Biochemist: The target is a MerR family transcriptional regulator from Streptococcus.

Target sequence: MSETKKYTITEVSQKYDINPNTLRYYERIGLLPEIPRQSNGNRYFTDDLNKWLEMIICLRHSGIPIEALIDYCQLLMQGDQTVEAREALLREQLAVLVQKQKNLQRSIDRLTRKISLYESGEILNKDTYYEEYGIIFDEDGSWKERLDDFEN

Starting binder: NLPITEERAKKLVDTFIDFLSEEYGLTPEQAKTLREMAEILAQAAKDEGKDYDEVLELINELFEAFEEDQ

The predicted pose of the binder on its target:
Amino acid sequence: MSETKKYTITEVSQKYDINPNTLRYYERIGLLPEIPRQSNGNRYFTDDLNKWLEMIICLRHSGIPIEALIDYCQLLMQGDQTVEAREALLREQLAVLVQKQKNLQRSIDRLTRKISLYESGEILNKDTYYEEYGIIFDEDGSWKERLDDFEN
Amino acid sequence: NLPITEERAKKLVDTFIDFLSEEYGLTPEQAKTLREMAEILAQAAKDEGKDYDEVLELINELFEAFEEDQ
Repeated sequence: MSETKKYTITEVSQKYDINPNTLRYYERIGLLPEIPRQSNGNRYFTDDLNKWLEMIICLRHSGIPIEALIDYCQLLMQGDQTVEAREALLREQLAVLVQKQKNLQRSIDRLTRKISLYESGEILNKDTYYEEYGIIFDEDGSWKERLDDFEN
Repeated sequence: NLPITEERAKKLVDTFIDFLSEEYGLTPEQAKTLREMAEILAQAAKDEGKDYDEVLELINELFEAFEEDQ
């Protein structure tokens, strides 16, 4: 005899730290399938629906935009005929994240190189400073281009 | 957790306030008041770099205070 555990929306809200209205909203916008209701009209979750919600939470934490996730959920609800479309959607989102990672890495590399110039003292070399900043400031805070400022 | 864009913040307010209005049977006056407050809140949160989920939670908090006044 199989027993289906029913969870109140309050219990699910507490378990996953999600406002009950957000859970109801997820049903409205298509992130959750239709949530079953008891005879008194109250929504309840099952273990299967909790597993679905856990998937949604995981994908949101991975940075997938809400609109893309709605599309993914709609494809999932259509069954196995959409498996290739689902894969394509996930690959598109992965490519976006990989590009963001590459951009972040470039920023890290630039800062790392700049910091190393300070640590070594190489930033005090006028040619190096000009290559890094393009402008050199004198003691009164005005700036000059490289041409004439190094002769003295 | 990308900061919410202005377009997504406006859509979030529109769709979530419509949802709350339907779920709780808000009068047109109540829905209008709540929407105006939520729009201000969402804009401030967007300017602070909040993500979609953070803005949604702030609107929930706003609604809870709004509901206590009803």

Structural biologist: Every structure and binding effect here, however plausible, is computed rather than measured.

Biochemist: In the first round, does tyrosine in place of the binder's Phe16 reduce affinity?

Structural biologist: Yes, predicted affinity falls sharply. In the parent, our best design so far, Phe16 in helix 1 rests against the target's Tyr25. The variant has no reliable bound structure. Perhaps the added hydroxyl lacks room among its present neighbours.

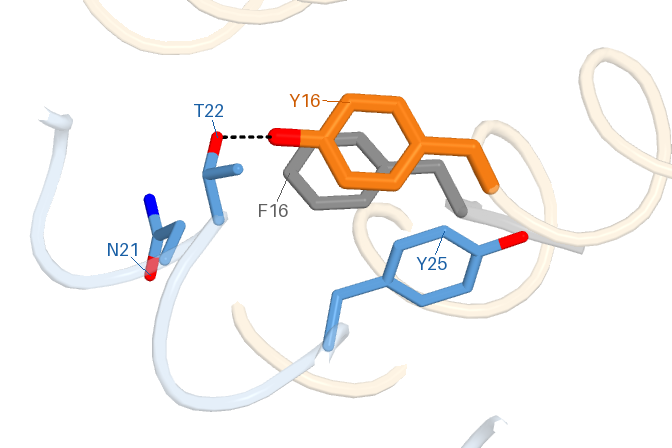
Tyrosine replacing Phe16 near the target's Asn21, Thr22 and Tyr25, with the old side chain gray, the new one orange and target residues blue. In every panel, a dashed line is a polar contact in that particular model; some don't hold up in repeat predictions, and the text doesn't count them.

Biochemist: With methionine in place of Tyr52 and glutamine in place of Glu57, does the binder still hold on as well?

Structural biologist: No, far less well in the model, which cannot place it confidently. In helix 3, Tyr52 hydrogen-bonds to the target's Tyr25 and touches Ile66, while Glu57 only grazes Asn19. Losing the ring and hydroxyl is the likelier cause, though the mutations come together.

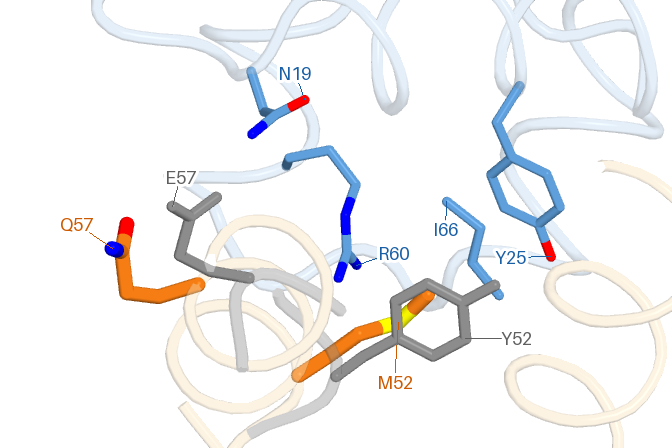
Methionine 52 and glutamine 57, overlaid on the parent's pose, with the target's Asn19, Tyr25, Arg60 and Ile66.

Biochemist: Would proline in place of Arg8, valine in place of Tyr52 and threonine in place of Asn60 make a stronger or weaker candidate?

Structural biologist: Much weaker, by prediction, with no dependable pose. The parent's Arg8 forms a salt bridge with the target's Glu67, and its Asn60 hydrogen-bonds to Thr22. Both links are at risk, along with those of Tyr52, so blame cannot be assigned.

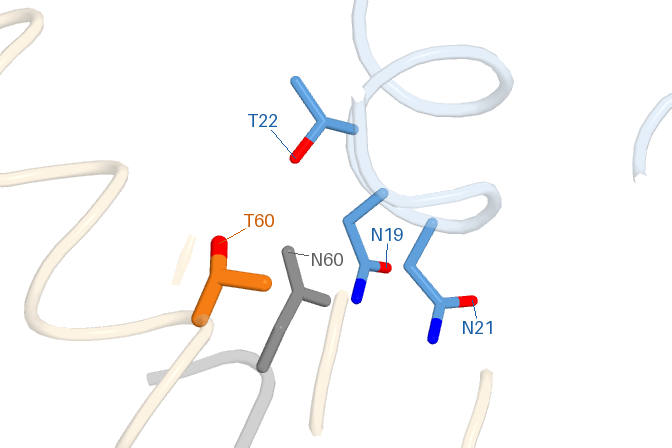
Threonine replacing Asn60 near the target's Asn19, Asn21 and Thr22.

Biochemist: Does isoleucine in place of Thr15 reduce affinity?

Structural biologist: Yes, computed affinity drops steeply, and the binding position becomes uncertain. Thr15, in helix 1, hydrogen-bonds to the target's Tyr25. Isoleucine cannot, and this particular parent may depend on that bond.

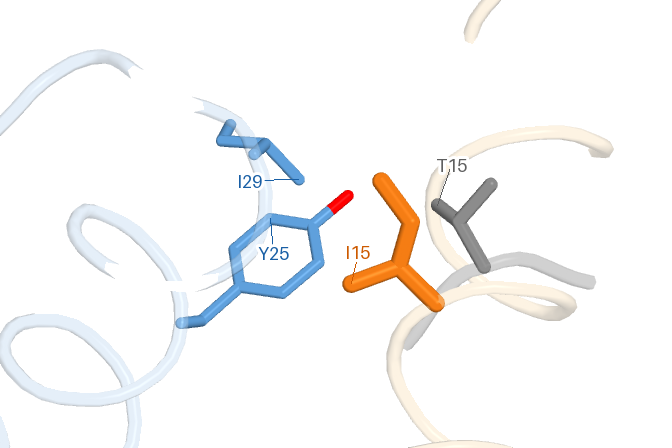
Isoleucine 15, overlaid on the parent's pose, with the target's Tyr25 and Ile29.

Biochemist: Does the binder hold on as well with phenylalanine in place of Leu56?

Structural biologist: No, its predicted hold is much poorer. Leu56, in helix 3, fits against the target's Thr22 and Tyr25. No convincing complex emerges with phenylalanine, whose rigid ring may be too bulky there.

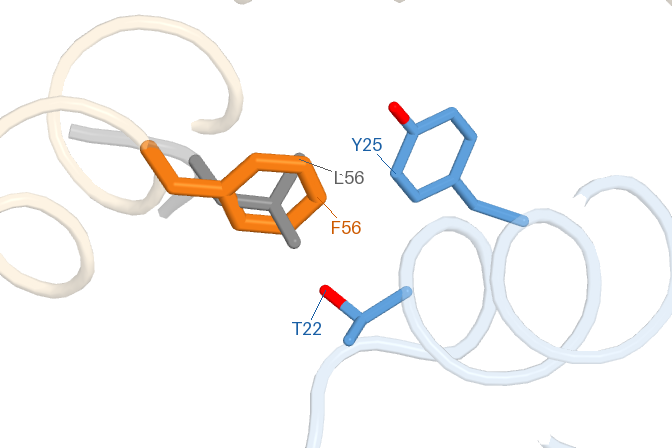
Phenylalanine replacing Leu56 beside the target's Thr22 and Tyr25.

Biochemist: Is the candidate stronger or weaker with phenylalanine in place of Tyr24?

Structural biologist: Neither; it is predicted to be about equivalent. The ring, in helix 1, still touches the target's Asn21, and only the hydrogen bond to that residue goes. The hydroxyl appears dispensable here, but the starting design remains the parent.

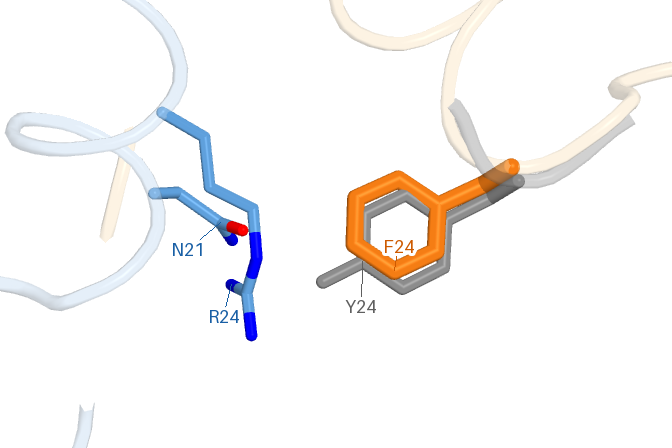
Phenylalanine replacing Tyr24 near the target's Asn21 and Arg24.

Biochemist: Does tyrosine in place of Phe16, together with valine in place of Phe19, reduce affinity?

Structural biologist: No, predicted affinity rises, and both mutations carry forward. Tyr16 keeps the contact with the target's Tyr25, reaches Asn21 and Thr22, and hydrogen-bonds to Thr22's backbone. Val19 gives up Asn21 but retains Arg24, Tyr25 and Arg28. Elsewhere, the binder's Thr15 loses its hydrogen bond and Tyr52 settles against the target's Tyr25. Since Tyr16 alone fares so badly, the smaller neighbour may make room for it, though valine is untested alone.

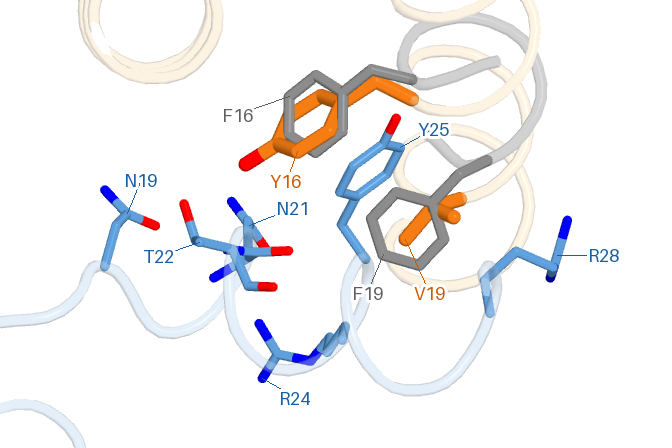
Valine 19 and tyrosine 16 with the target's Asn19, Asn21, Thr22, Arg24, Tyr25 and Arg28.

Biochemist: With tyrosine in place of Leu12 and aspartate in place of Glu23, does it hold on as well?

Structural biologist: No, the modelled hold is far weaker, with no trustworthy pose. In helix 1, Leu12 just brushes the target's Tyr25, while Glu23 forms salt bridges with Arg24 and Arg43. Aspartate keeps the charge but is one carbon shorter and may not reach. The larger residue at 12 could also interfere.

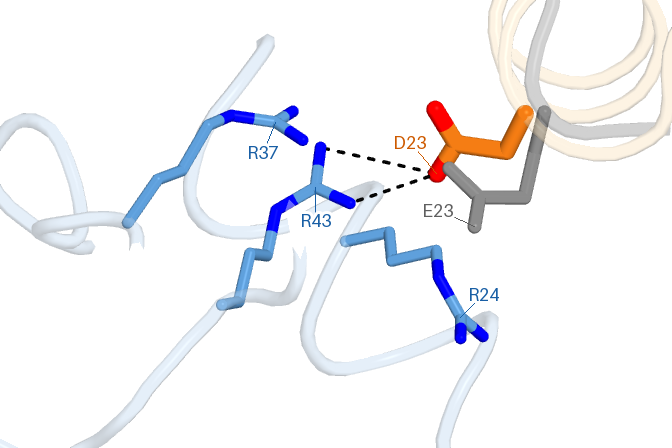
Aspartate replacing Glu23 near the target's Arg24, Arg37 and Arg43.

Biochemist: Would proline in place of Arg8, leucine in place of Ile59 and alanine in place of Glu68 be stronger or weaker?

Structural biologist: Stronger, by prediction, and this becomes the parent. Pro8 loses the salt bridge and hardly meets the target's Glu67, while positions 59 and 68 make no lasting target contact before or after. Elsewhere, the binder's Tyr24 gains a hydrogen bond to the target's Arg24, and Glu64 one to Asn19, while Tyr16 loses its backbone bond. The binder may sit a little differently, but the contacts single out no mutation.

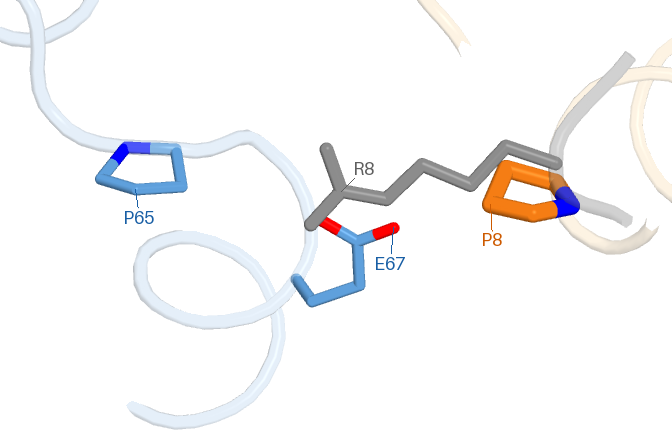
Proline replacing Arg8 near the target's Pro65 and Glu67.

Biochemist: Do tryptophan in place of Tyr16, glutamate in place of Leu56 and proline in place of Glu64 reduce affinity?

Structural biologist: Yes, expected affinity falls a long way, and no pose is reliable. Tryptophan adds bulk beside the target's Tyr25, glutamate puts charge where leucine meets Thr22 and Tyr25, and proline cannot hydrogen-bond to Asn19 as Glu64 does and may distort helix 3. Any could be responsible.

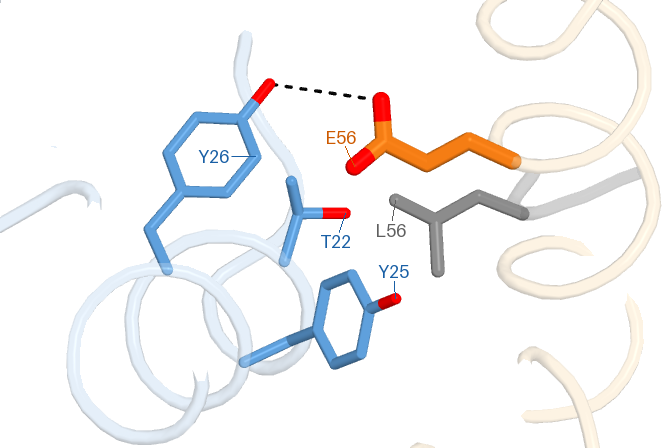
Glutamate replacing Leu56 near the target's Thr22, Tyr25 and Tyr26.

Biochemist: Does it hold on as well with tryptophan in place of Leu12 and tyrosine in place of Thr15?

Structural biologist: No, far less well in the prediction, which finds no credible placement. Both parent residues lie against the target's Tyr25, and Thr15 also touches Arg28. Two large rings a helical turn apart probably crowd that surface.

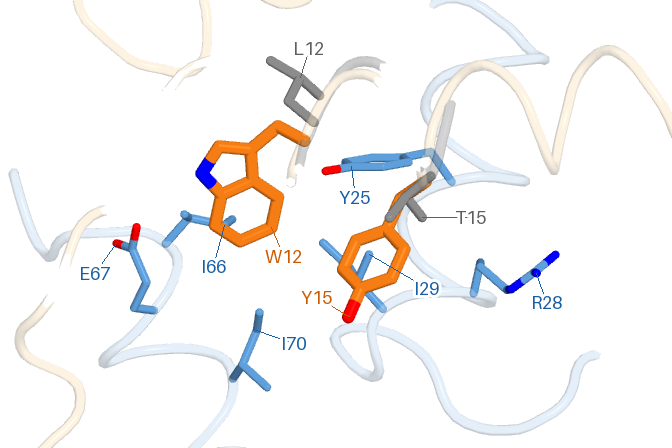
Tryptophan 12 and tyrosine 15 with the target's Tyr25, Arg28, Ile29, Ile66, Glu67 and Ile70.

Biochemist: Would glutamate in place of Leu2 make a stronger or weaker candidate?

Structural biologist: Stronger, the model suggests, so it is kept. In this parent, Leu2 sits in the opening loop without a consistent target contact. Glutamate forms a salt bridge with the target's Lys100. As this is the only mutation, that pairing of opposite charges is a reasonable explanation.

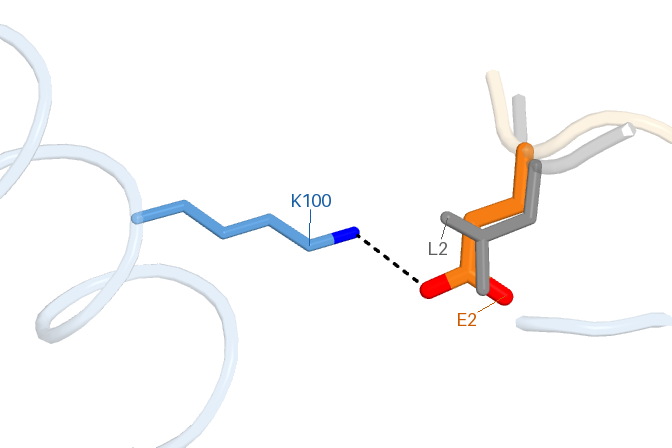
Glutamate replacing Leu2 beside the target's Lys100.

Biochemist: Do arginine in place of Glu7, isoleucine in place of Thr15 and histidine in place of Tyr52 reduce affinity?

Structural biologist: Yes, predicted affinity decreases. Position 7 stays clear of the target, Ile15 extends its contact from the target's Tyr25 to Arg28 and Ile29, and His52 keeps tyrosine's contacts with Tyr25 and Ile66. However, the binder's Tyr16 slips off Tyr25, and Glu64 loses its bond to Asn19. The cost may lie in those indirect changes.

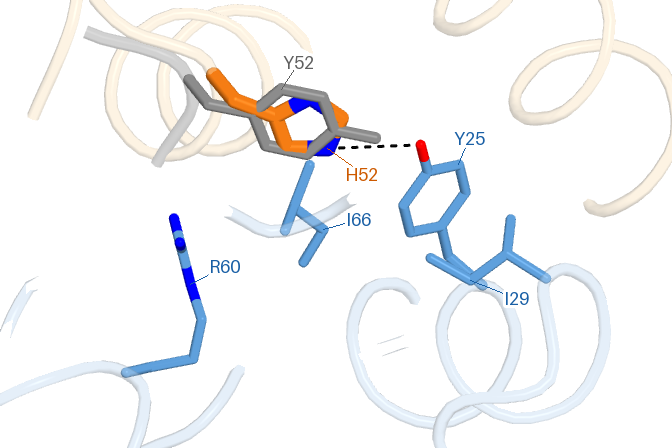
Histidine replacing Tyr52 near the target's Tyr25, Ile29, Arg60 and Ile66.

Biochemist: With glutamine in place of Pro8 and isoleucine in place of Thr15, does it hold on as well?

Structural biologist: Yes, and even better by prediction, making this the new parent. Gln8 touches and hydrogen-bonds to the target's Glu67, which proline scarcely reaches. Ile15 covers Tyr25, Arg28 and Ile29, a patch whose ring and carbon chains suit a nonpolar residue. Unlike in the starting design, Thr15 has no hydrogen bond to lose, which may explain why isoleucine now fits. Either mutation could supply the gain.

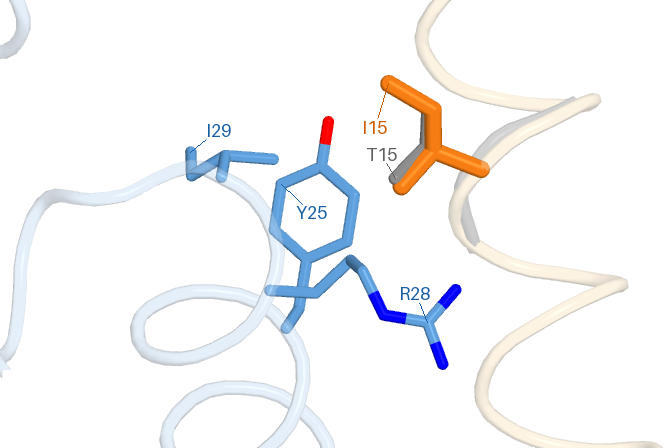
Isoleucine replacing Thr15 beside the target's Tyr25, Arg28 and Ile29.

Biochemist: Is valine in place of Leu20 stronger or weaker?

Structural biologist: Neither; the predictions are about level, and the parent stays. Both side chains touch the target's Asn21 from helix 1, and with valine the binder's Tyr16 reaches it too. A smaller nonpolar residue seems sufficient.

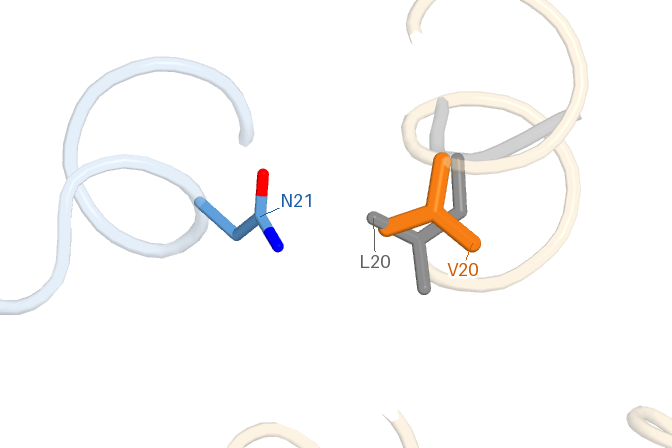
Valine replacing Leu20 beside the target's Asn21.

Biochemist: Do valine in place of Lys46, histidine in place of Tyr52 and glutamine in place of Glu57 reduce affinity?

Structural biologist: Yes, modelled affinity declines. Position 46, in helix 2, and position 57 have no persistent target contact either way, and His52 preserves tyrosine's contacts. Yet the binder's Tyr16 again leaves the target's Tyr25, Glu2 loses Lys100, and Gln8 no longer rests against Glu67.

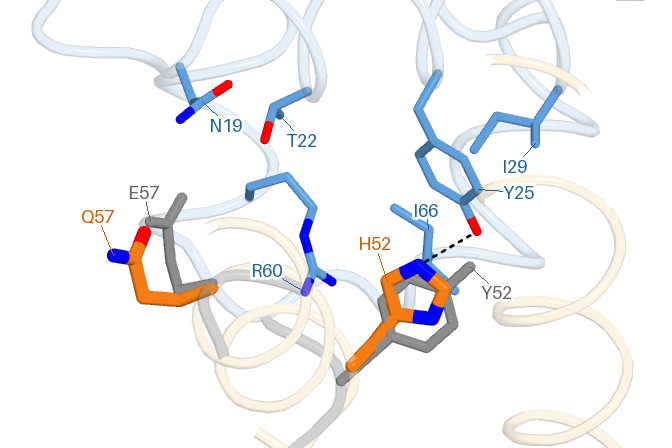
Histidine 52 and glutamine 57 with the target's Asn19, Thr22, Tyr25, Ile29, Arg60 and Ile66.

Biochemist: Does it hold on as well with valine in place of Ile17 and histidine in place of Tyr52?

Structural biologist: No, its predicted hold is weaker. Neither residue at 17 engages the target, and His52 again keeps tyrosine's partners, but the binder's Tyr16 and Glu2 lose the target's Tyr25 and Lys100. All three His52 variants do worse and lose that Tyr16 contact. The smaller ring may support the interface less well, although histidine is never tested alone.

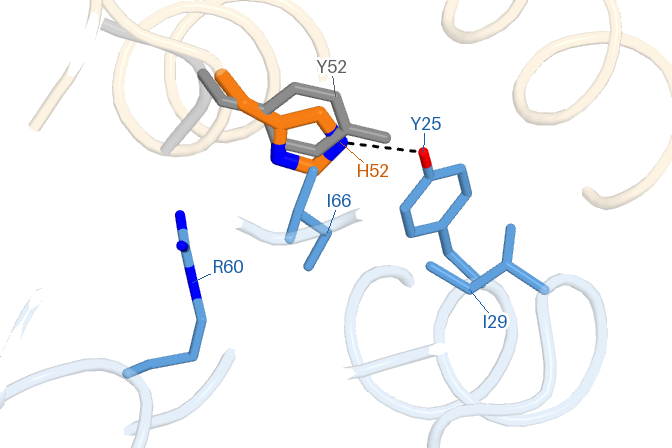
Histidine replacing Tyr52, shown with the target's Tyr25, Ile29, Arg60 and Ile66.

Biochemist: Would aspartate in place of Glu23 and phenylalanine in place of Leu56 be stronger or weaker?

Structural biologist: Far weaker, by prediction, with no settled pose. The parent's Glu23 bridges the target's Arg24 and Arg43, and Leu56 lies against Tyr25. Phenylalanine alone is very damaging in the starting design, so it could account for this without any effect from the shorter acid.

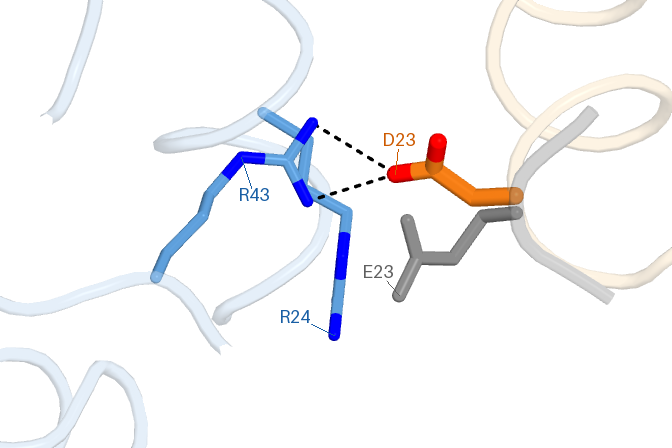
Aspartate replacing Glu23 beside the target's Arg24 and Arg43.

Biochemist: Do arginine in place of Glu7 and serine in place of Asp51 reduce affinity?

Structural biologist: No, predicted affinity is about steady, so neither is kept. Arg7 gains a salt bridge with the target's Glu67, while loop position 51 stays out of contact. A new charge pair evidently need not bring a net gain, perhaps because water competes for it.

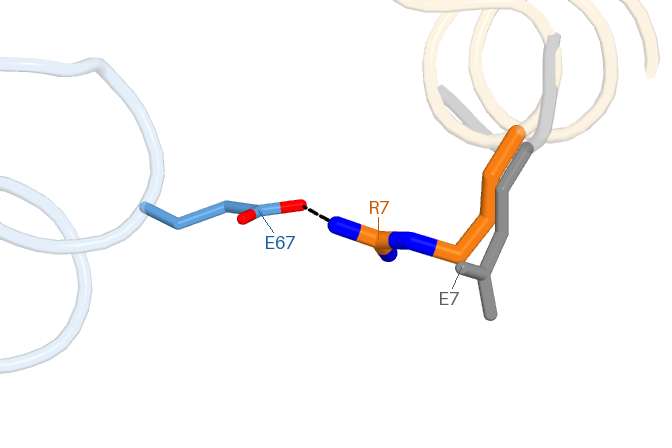
Arginine replacing Glu7 beside the target's Glu67.

Biochemist: Which design is best overall?

Structural biologist: The parent from round 14, predicted to bind far better than the start, with a confidently modelled interface. It carries Glu2, Gln8, Ile15, Tyr16, Val19, Leu59 and Ala68.

Its sequence: NEPITEEQAKKLVDIYIDVLSEEYGLTPEQAKTLREMAEILAQAAKDEGKDYDEVLELLNELFEAFEADQ

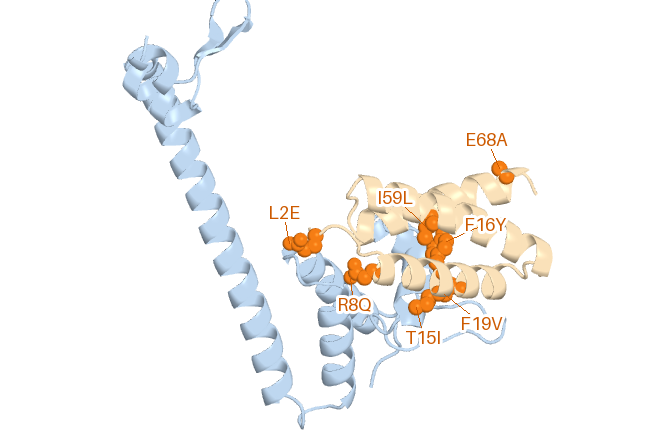
The whole final complex, with the target pale blue, the binder pale orange and side chains that differ from the start as orange spheres.

Biochemist: What does this target want from a binder?

Structural biologist: The predictions favor close, uncrowded packing around the target's Tyr25, supplied by the binder's Leu12, Ile15, Tyr16, Tyr52 and Leu56. Position 52 does best as tyrosine, which offers both a large ring and a hydrogen bond. Context matters: Tyr16 is favored with the small Val19, and Ile15 only in a later parent, alongside Gln8.

Around that core, the models place binder acids against target bases: Glu2 with Lys100, Glu22 with Arg28, Glu23 with Arg24 and Arg43, and Asp53 with Arg60. Hydrogen bonds run from the binder's Gln8, Asn60 and Glu64 to the target's Glu67, Thr22 and Asn19, respectively. Near the target's Asn21, the binder tolerates valine at 20 or phenylalanine at 24.

The predictions argue most directly against phenylalanine at 56. From combined mutations, and so less certainly, they also disfavor large rings at 12 and 15, a shorter acid at 23, and smaller replacements for Tyr52.